How can an antibody grip a surface where charged side chains sit among greasy ones and exposed backbone? Covering a nonpolar patch releases water favorably, but burying a polar group is costly unless it finds a partner. This is the problem posed by the strands and helix of a DUF6898 domain-containing protein from Rhodospirillales.

Target sequence: MVGNRAPGKGQTAGNGAGNGVGEVLFEFQRVGSYLKVMAIDPVTATEVSVVGPATGSLELLKRTAISKLQFVLKRDAAKR

Starting antibody Fv: VH: QVQLVQSGAEVKKPGSSVKVSCKASGYTIINHSLHWVRQAPGQGLEWMGIIEPFYDEAYYNQRFKGRVTITADESTSTAYMELSSLRSEDTAVYYCARESRRNNYLEYWGQGTLVTVSS VL: DIVMTQTPLSLSVTPGQPASISCRSSQSLLSSNGINYLHWYLQKPGQSPQLLIYKASNRLSGVPDRFSGSGSGTDFTLKISRVEAEDVGVYYCMQSNQIPYTFGQGTKLEIK

In silico complex, binder last:
Amino acid sequence: MVGNRAPGKGQTAGNGAGNGVGEVLFEFQRVGSYLKVMAIDPVTATEVSVVGPATGSLELLKRTAISKLQFVLKRDAAKR
Amino acid sequence: QVQLVQSGAEVKKPGSSVKVSCKASGYTIINHSLHWVRQAPGQGLEWMGIIEPFYDEAYYNQRFKGRVTITADESTSTAYMELSSLRSEDTAVYYCARESRRNNYLEYWGQGTLVTVSS
Amino acid sequence: DIVMTQTPLSLSVTPGQPASISCRSSQSLLSSNGINYLHWYLQKPGQSPQLLIYKASNRLSGVPDRFSGSGSGTDFTLKISRVEAEDVGVYYCMQSNQIPYTFGQGTKLEIK
């Protein structure tokens, strides 16, 4: 059965290390059958969000959010 | 300046399909969920669905029963809503709207696209 | 689906007088994080909806302070302390506590 993540703001430090992203902060929000995951780069204050099934893997959603954050950070840097 | 600019009004026959476009500027489209909302003439607002453009995943109001397809094309910064098997009750103004990151309200709205379905 | 019920559906107000609009939800909009995902919009004639109040009581930057929101759980109120001519239009509450997002029926505000 679904891991019903506590709705609302939960912050954990995640390891986004490797090339491009250091520490990543996460916040979670349940929106009915969906989970909204915010990923935040504390260095740049850049934030992204992804949504996915609340019944799915939280770790998959967190990795997806990290990938999105990395993509946005690289695109933003290239525009400079 | 965030802007959402929609395609022009359309007149359609029952049973056909319509595809409304929503071109985003002033932000990177994959950073925010995008929603579609419609408003029948003289009526209230009805939420149709949401897309997560980063990996092109969409979720729909079940009352449309698979008649709605929402997509996004990051390369053109454009989202689309396609409504099939049109009926006269689908006559409405269709809006795209960008959700706020943290607060789940629809913060920027397109100008609306009137779709008229008539025999 | 969460049903949103607004009262009144129509309101005619003398300029300078207060106005009050009620929004009731069929389920609590108070999430476990203590936030009410209830928002108020104004749709002026011929325009797209515009946000006024988010999360029950937070006024969007640039919205006049005569607008205020209150309530929690299932009962919410939008108040205008002194109605002005520019306030005419249709007011909607919207919940975003779960999908589908749902709106109230709208309250048309007119000046008499």
């Amino acid at each position: 059965m679904v891991g019903n993540r506590a709705p609302g703001k939960g912050q954990t430090a995640g390891n986004g290390a490797g090339n491009g992203v250091g520490e990543v902060l996460f916040e979670f929000q349940r929106v009915g059958s969906y989970l909204k995951v915010m990923a935040i780069d504390p260095v740049t204050a850049t934030e992204v969000s992804v949504v996915g099934p609340a019944t799915g893997s939280l770790e998959l959603l967190k990795r997806t959010a990290i990938s999105k954050l990395q993509f946005v950070l690289k695109r933003d840097a290239a525009k400079r | 300046q965030v802007q959402l600019v929609q395609s022009g009004a359309e007149v359609k026959k029952p049973g056909s399909s319509v595809k409304v476009s929503c071109k985003a500027s002033g932000y990177t489209i994959i950073n925010h969920s995008l929603h579609w909302v419609r408003q029948a003439p003289g009526q209230g607002l009805e939420w149709m669905g949401i897309i997560e453009p980063f990996y092109d995943e969409a979720y729909y109001n079940q009352r449309f029963k698979g008649r709605v397809t929402i997509t996004a094309d990051e390369s053109t910064s454009t989202a689309y809503m396609e409504l099939s098997s049109l009926r006269s009750e689908d006559t409405a103004v269709y809006y795209c709207a960008r959700e706020s990151r943290r607060n789940n309200y629809l913060e920027y709205w397109g100008q609306g696209t009137l779709v008229t379905v008539s025999s | 689906d969460i049903v949103m019920t607004q009262t009144p559906l129509s309101l005619s107000v003398t300029p300078g007088q207060p106005a009050s609009i009620s929004c009731r939800s069929s389920q609590s909009l108070l999430s476990s994080n203590g936030i009410n995902y209830l928002h108020w919009y104004l749709q002026k004639p011929g325009q797209s909806p515009q946000l006024l109040i988010y999360k029950a009581s937070n006024r969007l930057s640039g919205v006049p302070d005569r607008f205020s929101g209150s309530g929690s759980g299932t009962d919410f109120t939008l108040k205008i302390s002194r109605v002005e001519a520019e306030d005419v239009g249709v007011y909607y509450c919207m919940q975003s506590n779960q999908i589908p997002y749902t709106f109230g029926q709208g309250t048309k505000l007119e000046i008499k």

H: and L: mark the antibody's heavy and light chains, each numbered sequentially, and residues without a prefix belong to the target. Each candidate is made from and compared with the template, the best design so far. All structures and effects on binding are computational predictions, not measurements.

What does L:Asn97Tyr/L:Gln98Leu do in CDR-L3?

Result: The candidate ranks lower. Both original residues only brush the target around Val31 and Gly32. The mutant cannot be placed reliably, so its contacts offer no explanation, and neither mutation can be singled out.

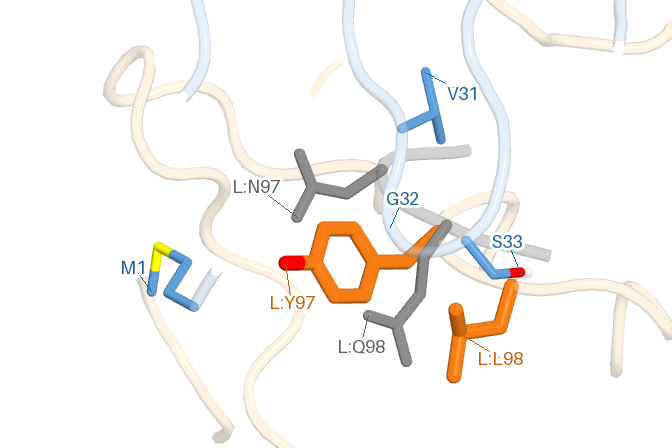
L:Asn97Tyr/L:Gln98Leu near Val31, Gly32 and Ser33, with old side chains gray, new ones orange and target residues blue. The close-ups each come from a single predicted structure, whose polar contacts are dashed; the text goes by what most predictions agree on, which may be fewer bonds.

How does H:Arg101Ile fare in CDR-H3?

Result: It ranks higher and becomes the template. The backbone hydrogen bond to Lys36 persists, while packing shifts from Met38 and Glu47 to Glu47 and Val48. Arginine makes no salt bridge here, so a compact, branched side chain may suit the strand better than a long, charged one.

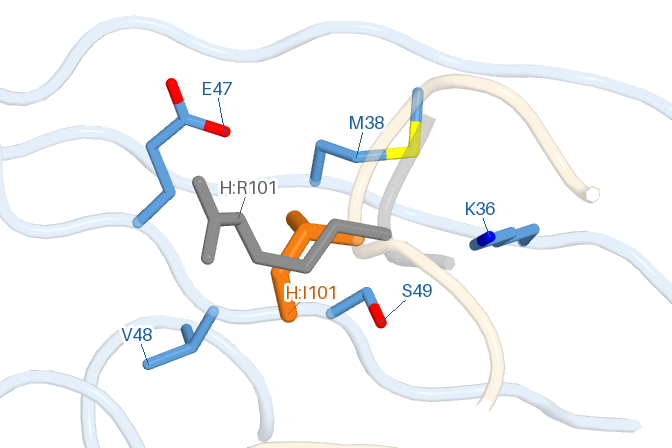
H:Arg101Ile with Lys36, Met38, Glu47 and Val48.

What happens with H:Glu52Tyr in CDR-H2?

Result: This one ranks lower. Glutamate rests against Val50 and forms a salt bridge with Lys68. The tyrosine variant has no dependable modelled position, but losing the charge pair is a plausible cost.

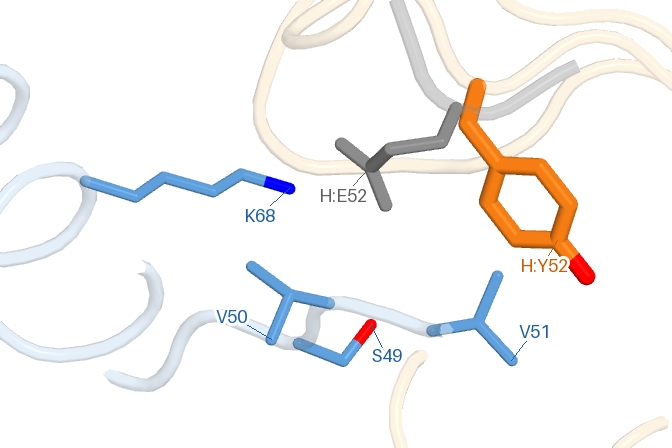
H:Glu52Tyr beside Val50, Val51 and Lys68.

What about H:Asn31Ile/H:Ser33Ile in CDR-H1?

Result: The pair ranks far higher, and both mutations join the template. Where asparagine touches Val72, H:Ile31 packs against both Phe71 and Val72, and its backbone bonds to Lys68 as that of H:Ile30 lets go. H:Ile33 sits against Val51, which serine only grazes.

Elsewhere, H:Tyr59 reaches Pro53, L:Gln98 meets Val31, and L:Ile99 gains a backbone-to-backbone hydrogen bond with Val31. Better coverage of nonpolar surface probably settles the whole interface, though the credit cannot be divided between the mutations.

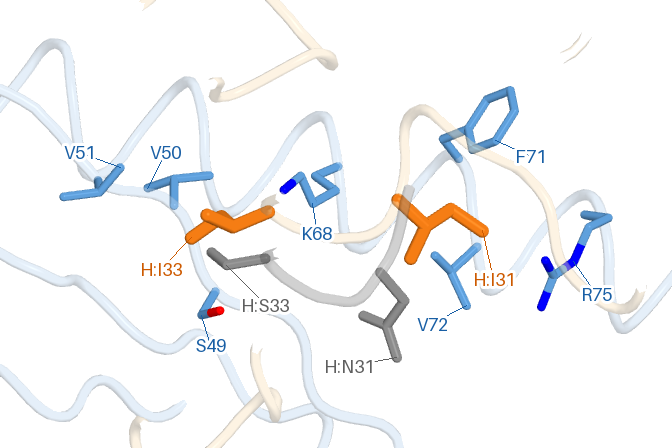
H:Asn31Ile/H:Ser33Ile with Val51, Lys68, Phe71 and Val72.

Where does H:Phe54Gln/L:Ser96Asn, in CDR-H2 and CDR-L3, land?

Result: It ranks far lower. Phenylalanine lies along the helix against Ser67, Lys68 and Phe71, whereas glutamine keeps only Lys68. L:Asn96 turns a faint contact with Gln29 into a backbone hydrogen bond, but bonds to Val31, Ser49 and Val51 disappear elsewhere. Losing the ring is a likely cause, although it is not tested alone.

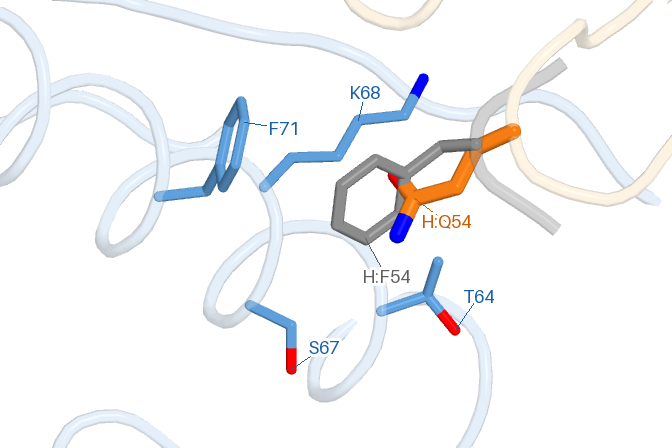
H:Phe54Gln beside Ser67, Lys68 and Phe71.

What follows from H:Asn104Lys in CDR-H3?

Result: The design ranks lower. Asparagine hydrogen-bonds to Gln29 and Lys36, while lysine merely leans on them, and the backbone bonds to Ser49 and Val31 also go. A short amide seems a better neighbor for Lys36 than another positive charge.

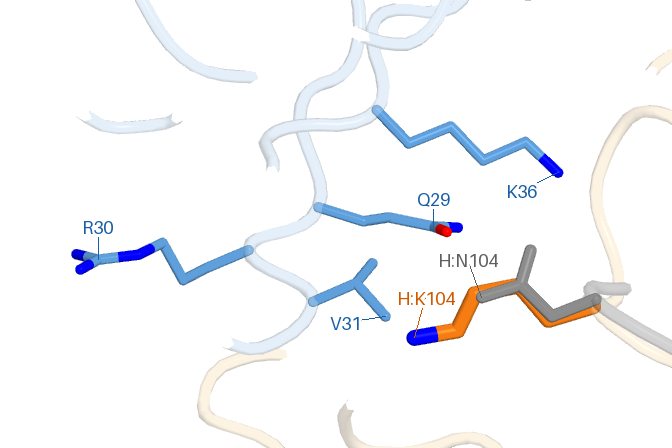
H:Asn104Lys with Gln29 and Lys36.

How does the same loop respond to H:Glu99Ala/H:Ile101Glu?

Result: The candidate ranks lower. Alanine gives up the salt bridge to Lys36 and makes no lasting contact. H:Glu101 hydrogen-bonds to Ser49 and retains the backbone bond to Lys36, but lacks isoleucine's packing against Glu47 and Val48. Either loss could account for the decline.

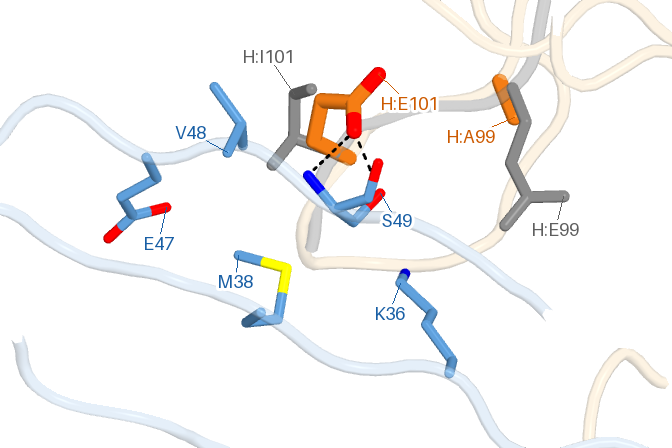
H:Glu99Ala/H:Ile101Glu with Lys36, Glu47, Val48 and Ser49.

What is the effect of H:Arg102Trp/L:Ser32Lys, in CDR-H3 and CDR-L1?

Result: Together they rank far lower. Arginine forms salt bridges with Glu27 and Glu47. Tryptophan touches both, along with Arg5 and Met38, and hydrogen-bonds to Glu47, yet it cannot balance their charge. L:Lys32 trades serine's contact with Pro7 for a glancing one with Lys9. Broader packing probably fails to replace the charge pairs, though the lysine may share the blame.

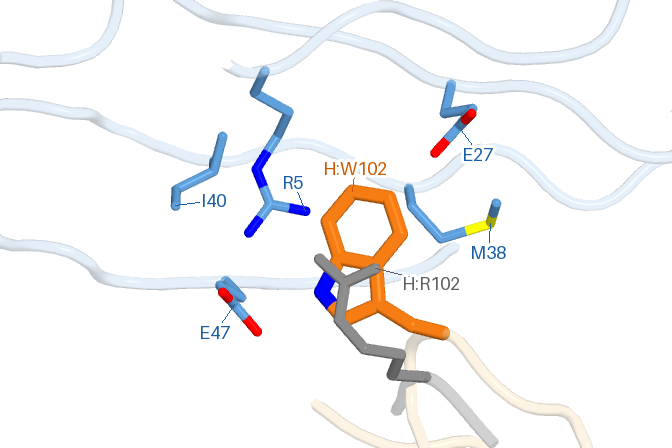
H:Arg102Trp among Arg5, Glu27, Met38 and Glu47.

What does H:Glu52Trp do in CDR-H2?

Result: It ranks far lower. In this template, glutamate bonds to the Val51 backbone as well as pairing with Lys68. Tryptophan, like tyrosine, yields no trustworthy placement, suggesting that this position needs the charge, has little room for a ring, or both.

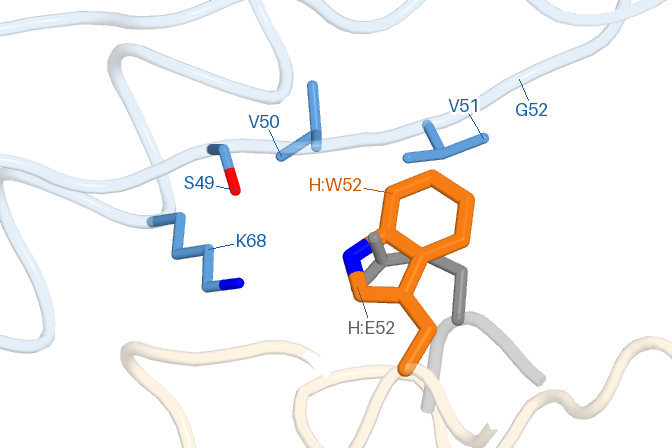
H:Glu52Trp beside Val50, Val51 and Lys68.

How does L:Ser32Thr fare in CDR-L1?

Result: It ranks about level, and the template keeps serine. The Pro7 contact and the bond from H:Tyr55 to Val51 vanish, while framework residue H:Glu74 gains a salt bridge to Arg75. These changes may offset each other or simply matter little.

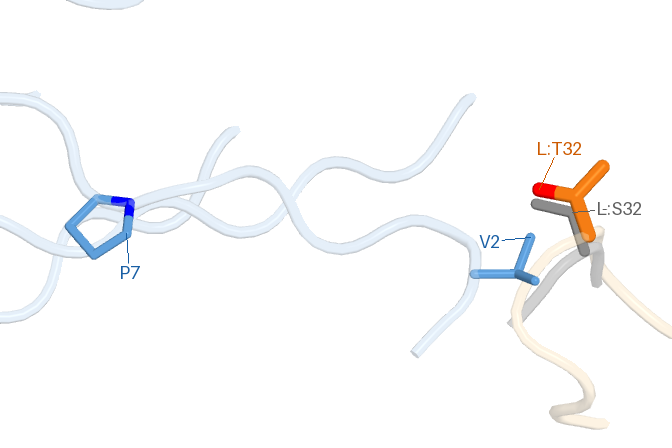
L:Ser32Thr near Val2 and Pro7.

What comes of H:Tyr59Leu in CDR-H2?

Result: Leucine ranks lower. Tyrosine spans Tyr34, Gly52 and Pro53, whereas leucine contacts Tyr34 and Val51, and H:Glu52 loses its bond to the Val51 backbone. A flat ring seems better shaped to cover this stretch.

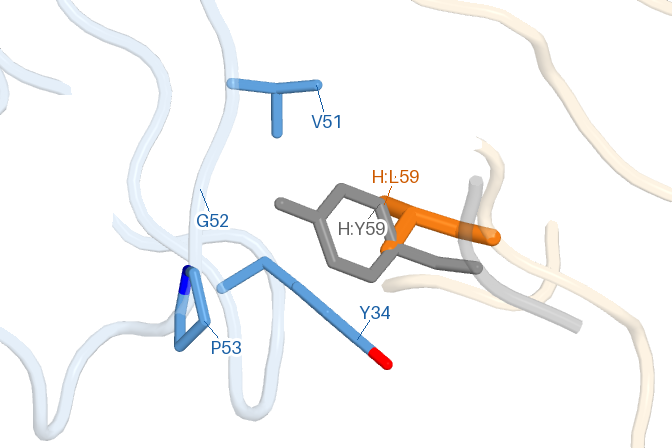
H:Tyr59Leu with Tyr34, Val51, Gly52 and Pro53.

And H:Ser100Thr in CDR-H3?

Result: The ranking is essentially unchanged, so serine stays. Both residues bond to Lys36 through their backbone, which may be why an extra methyl group makes little difference.

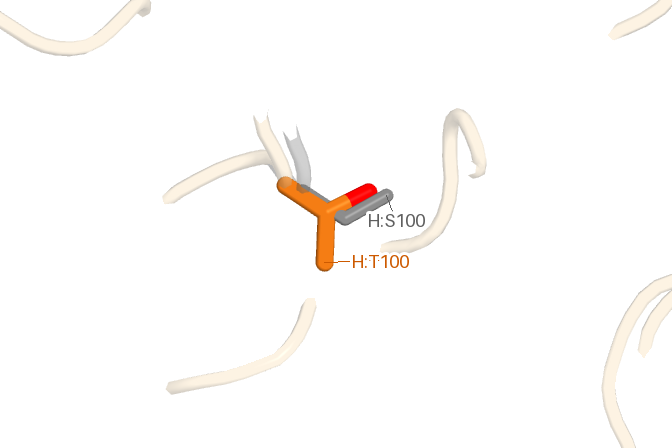
H:Ser100Thr, with no target residue close enough to draw.

Where does H:Ile31Asn/H:Tyr59Phe, in CDR-H1 and CDR-H2, place?

Result: It ranks lower. Asparagine keeps the Lys68 and Val72 contacts but loses Phe71, and the backbone bonds to Ser49 and Val31 drop out elsewhere. Phenylalanine preserves tyrosine's packing and adds Val51. This points toward H:Ile31Asn as the cost, without excluding a role for the missing hydroxyl.

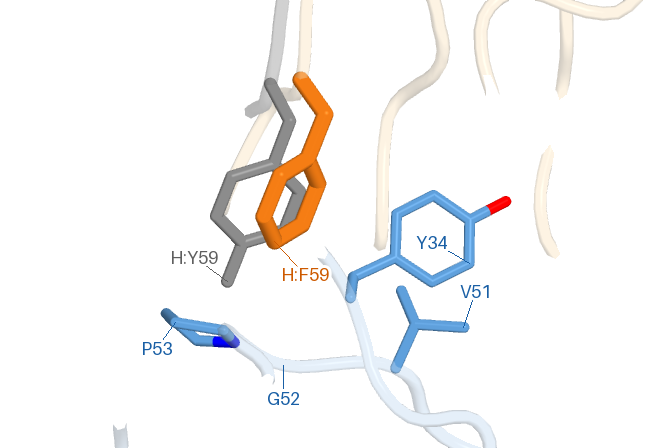
H:Tyr59Phe with Tyr34, Val51, Gly52 and Pro53.

What happens with H:Tyr55Asn in CDR-H2?

Result: The candidate ranks higher and takes over as the template. Tyrosine packs against Thr64 and bonds to the Val51 backbone, while asparagine hardly reaches Thr64. The local contacts do not explain the gain. H:Ile33 now touches Val50, so a smaller side chain may let its neighbors settle closer.

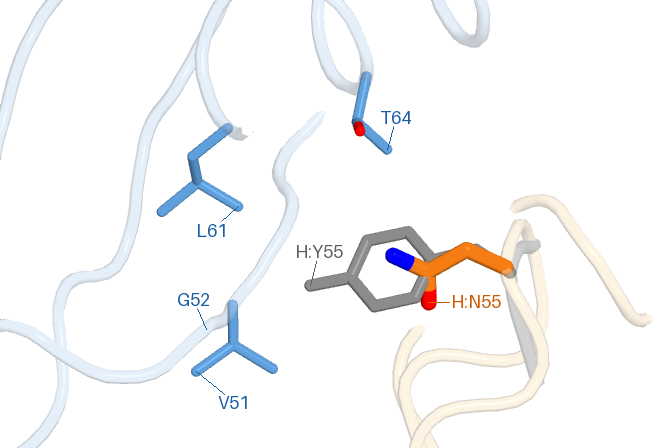
H:Tyr55Asn near Val51, Leu61 and Thr64.

What does L:Tyr37Asn do in CDR-L1?

Result: This mutation ranks lower. Tyrosine rests on Gln29, which asparagine only skims, and both L:Gln98 and L:Ile99 lose their hold on Val31. The ring may help position the light chain along that strand.

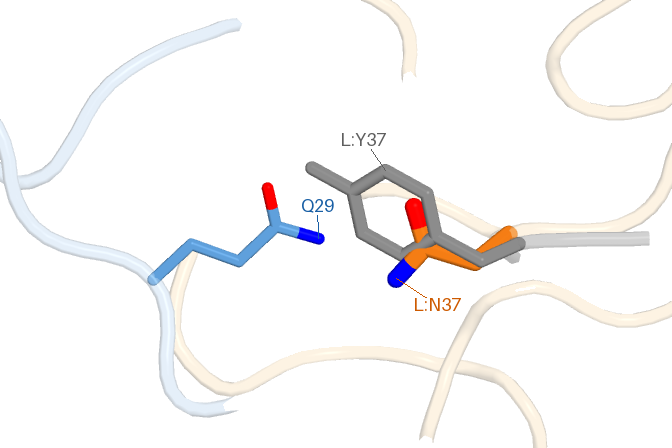
L:Tyr37Asn beside Gln29.

The best design overall carries H:Asn31Ile/H:Ser33Ile/H:Tyr55Asn/H:Arg101Ile. It ranks far higher than the start, and its interface is predicted with confidence.

Final sequence: VH: QVQLVQSGAEVKKPGSSVKVSCKASGYTIIIHILHWVRQAPGQGLEWMGIIEPFNDEAYYNQRFKGRVTITADESTSTAYMELSSLRSEDTAVYYCARESIRNNYLEYWGQGTLVTVSS VL: DIVMTQTPLSLSVTPGQPASISCRSSQSLLSSNGINYLHWYLQKPGQSPQLLIYKASNRLSGVPDRFSGSGSGTDFTLKISRVEAEDVGVYYCMQSNQIPYTFGQGTKLEIK

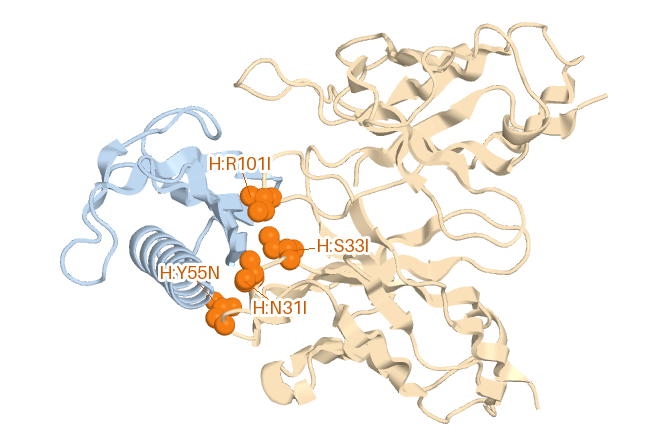
The whole final complex, with the target pale blue, the antibody pale orange and side chains that differ from the start as orange spheres.

For this target, the predictions favor nonpolar cover over nonpolar surface. That means isoleucines together at H:31 and H:33, facing Phe71, Val72, Val50 and Val51, and another at H:101 against Val48. They favor aromatic rings at H:54 along the helix, at H:59 over Tyr34 and Pro53, and at L:37 against Gln29.

They also favor matched polar partners: H:Glu52 for Lys68, H:Asn104 for Gln29 and Lys36, H:Glu99 for Lys36, and H:Arg102 for Glu27 and Glu47. The evidence for H:54, H:99 and H:102 comes only from paired mutations. Backbone bonds from H:101 to Ser49 and from L:99 to Val31 appear worth preserving, since several lower-ranked candidates lose them.

Asparagine is preferred to tyrosine at H:55, and either serine or threonine serves at H:100 and L:32. For predicted binding, avoid bulky rings at H:52, lysine at H:104, smaller replacements for the rings at H:54, H:59 and L:37, and trading a salt bridge for extra surface contact.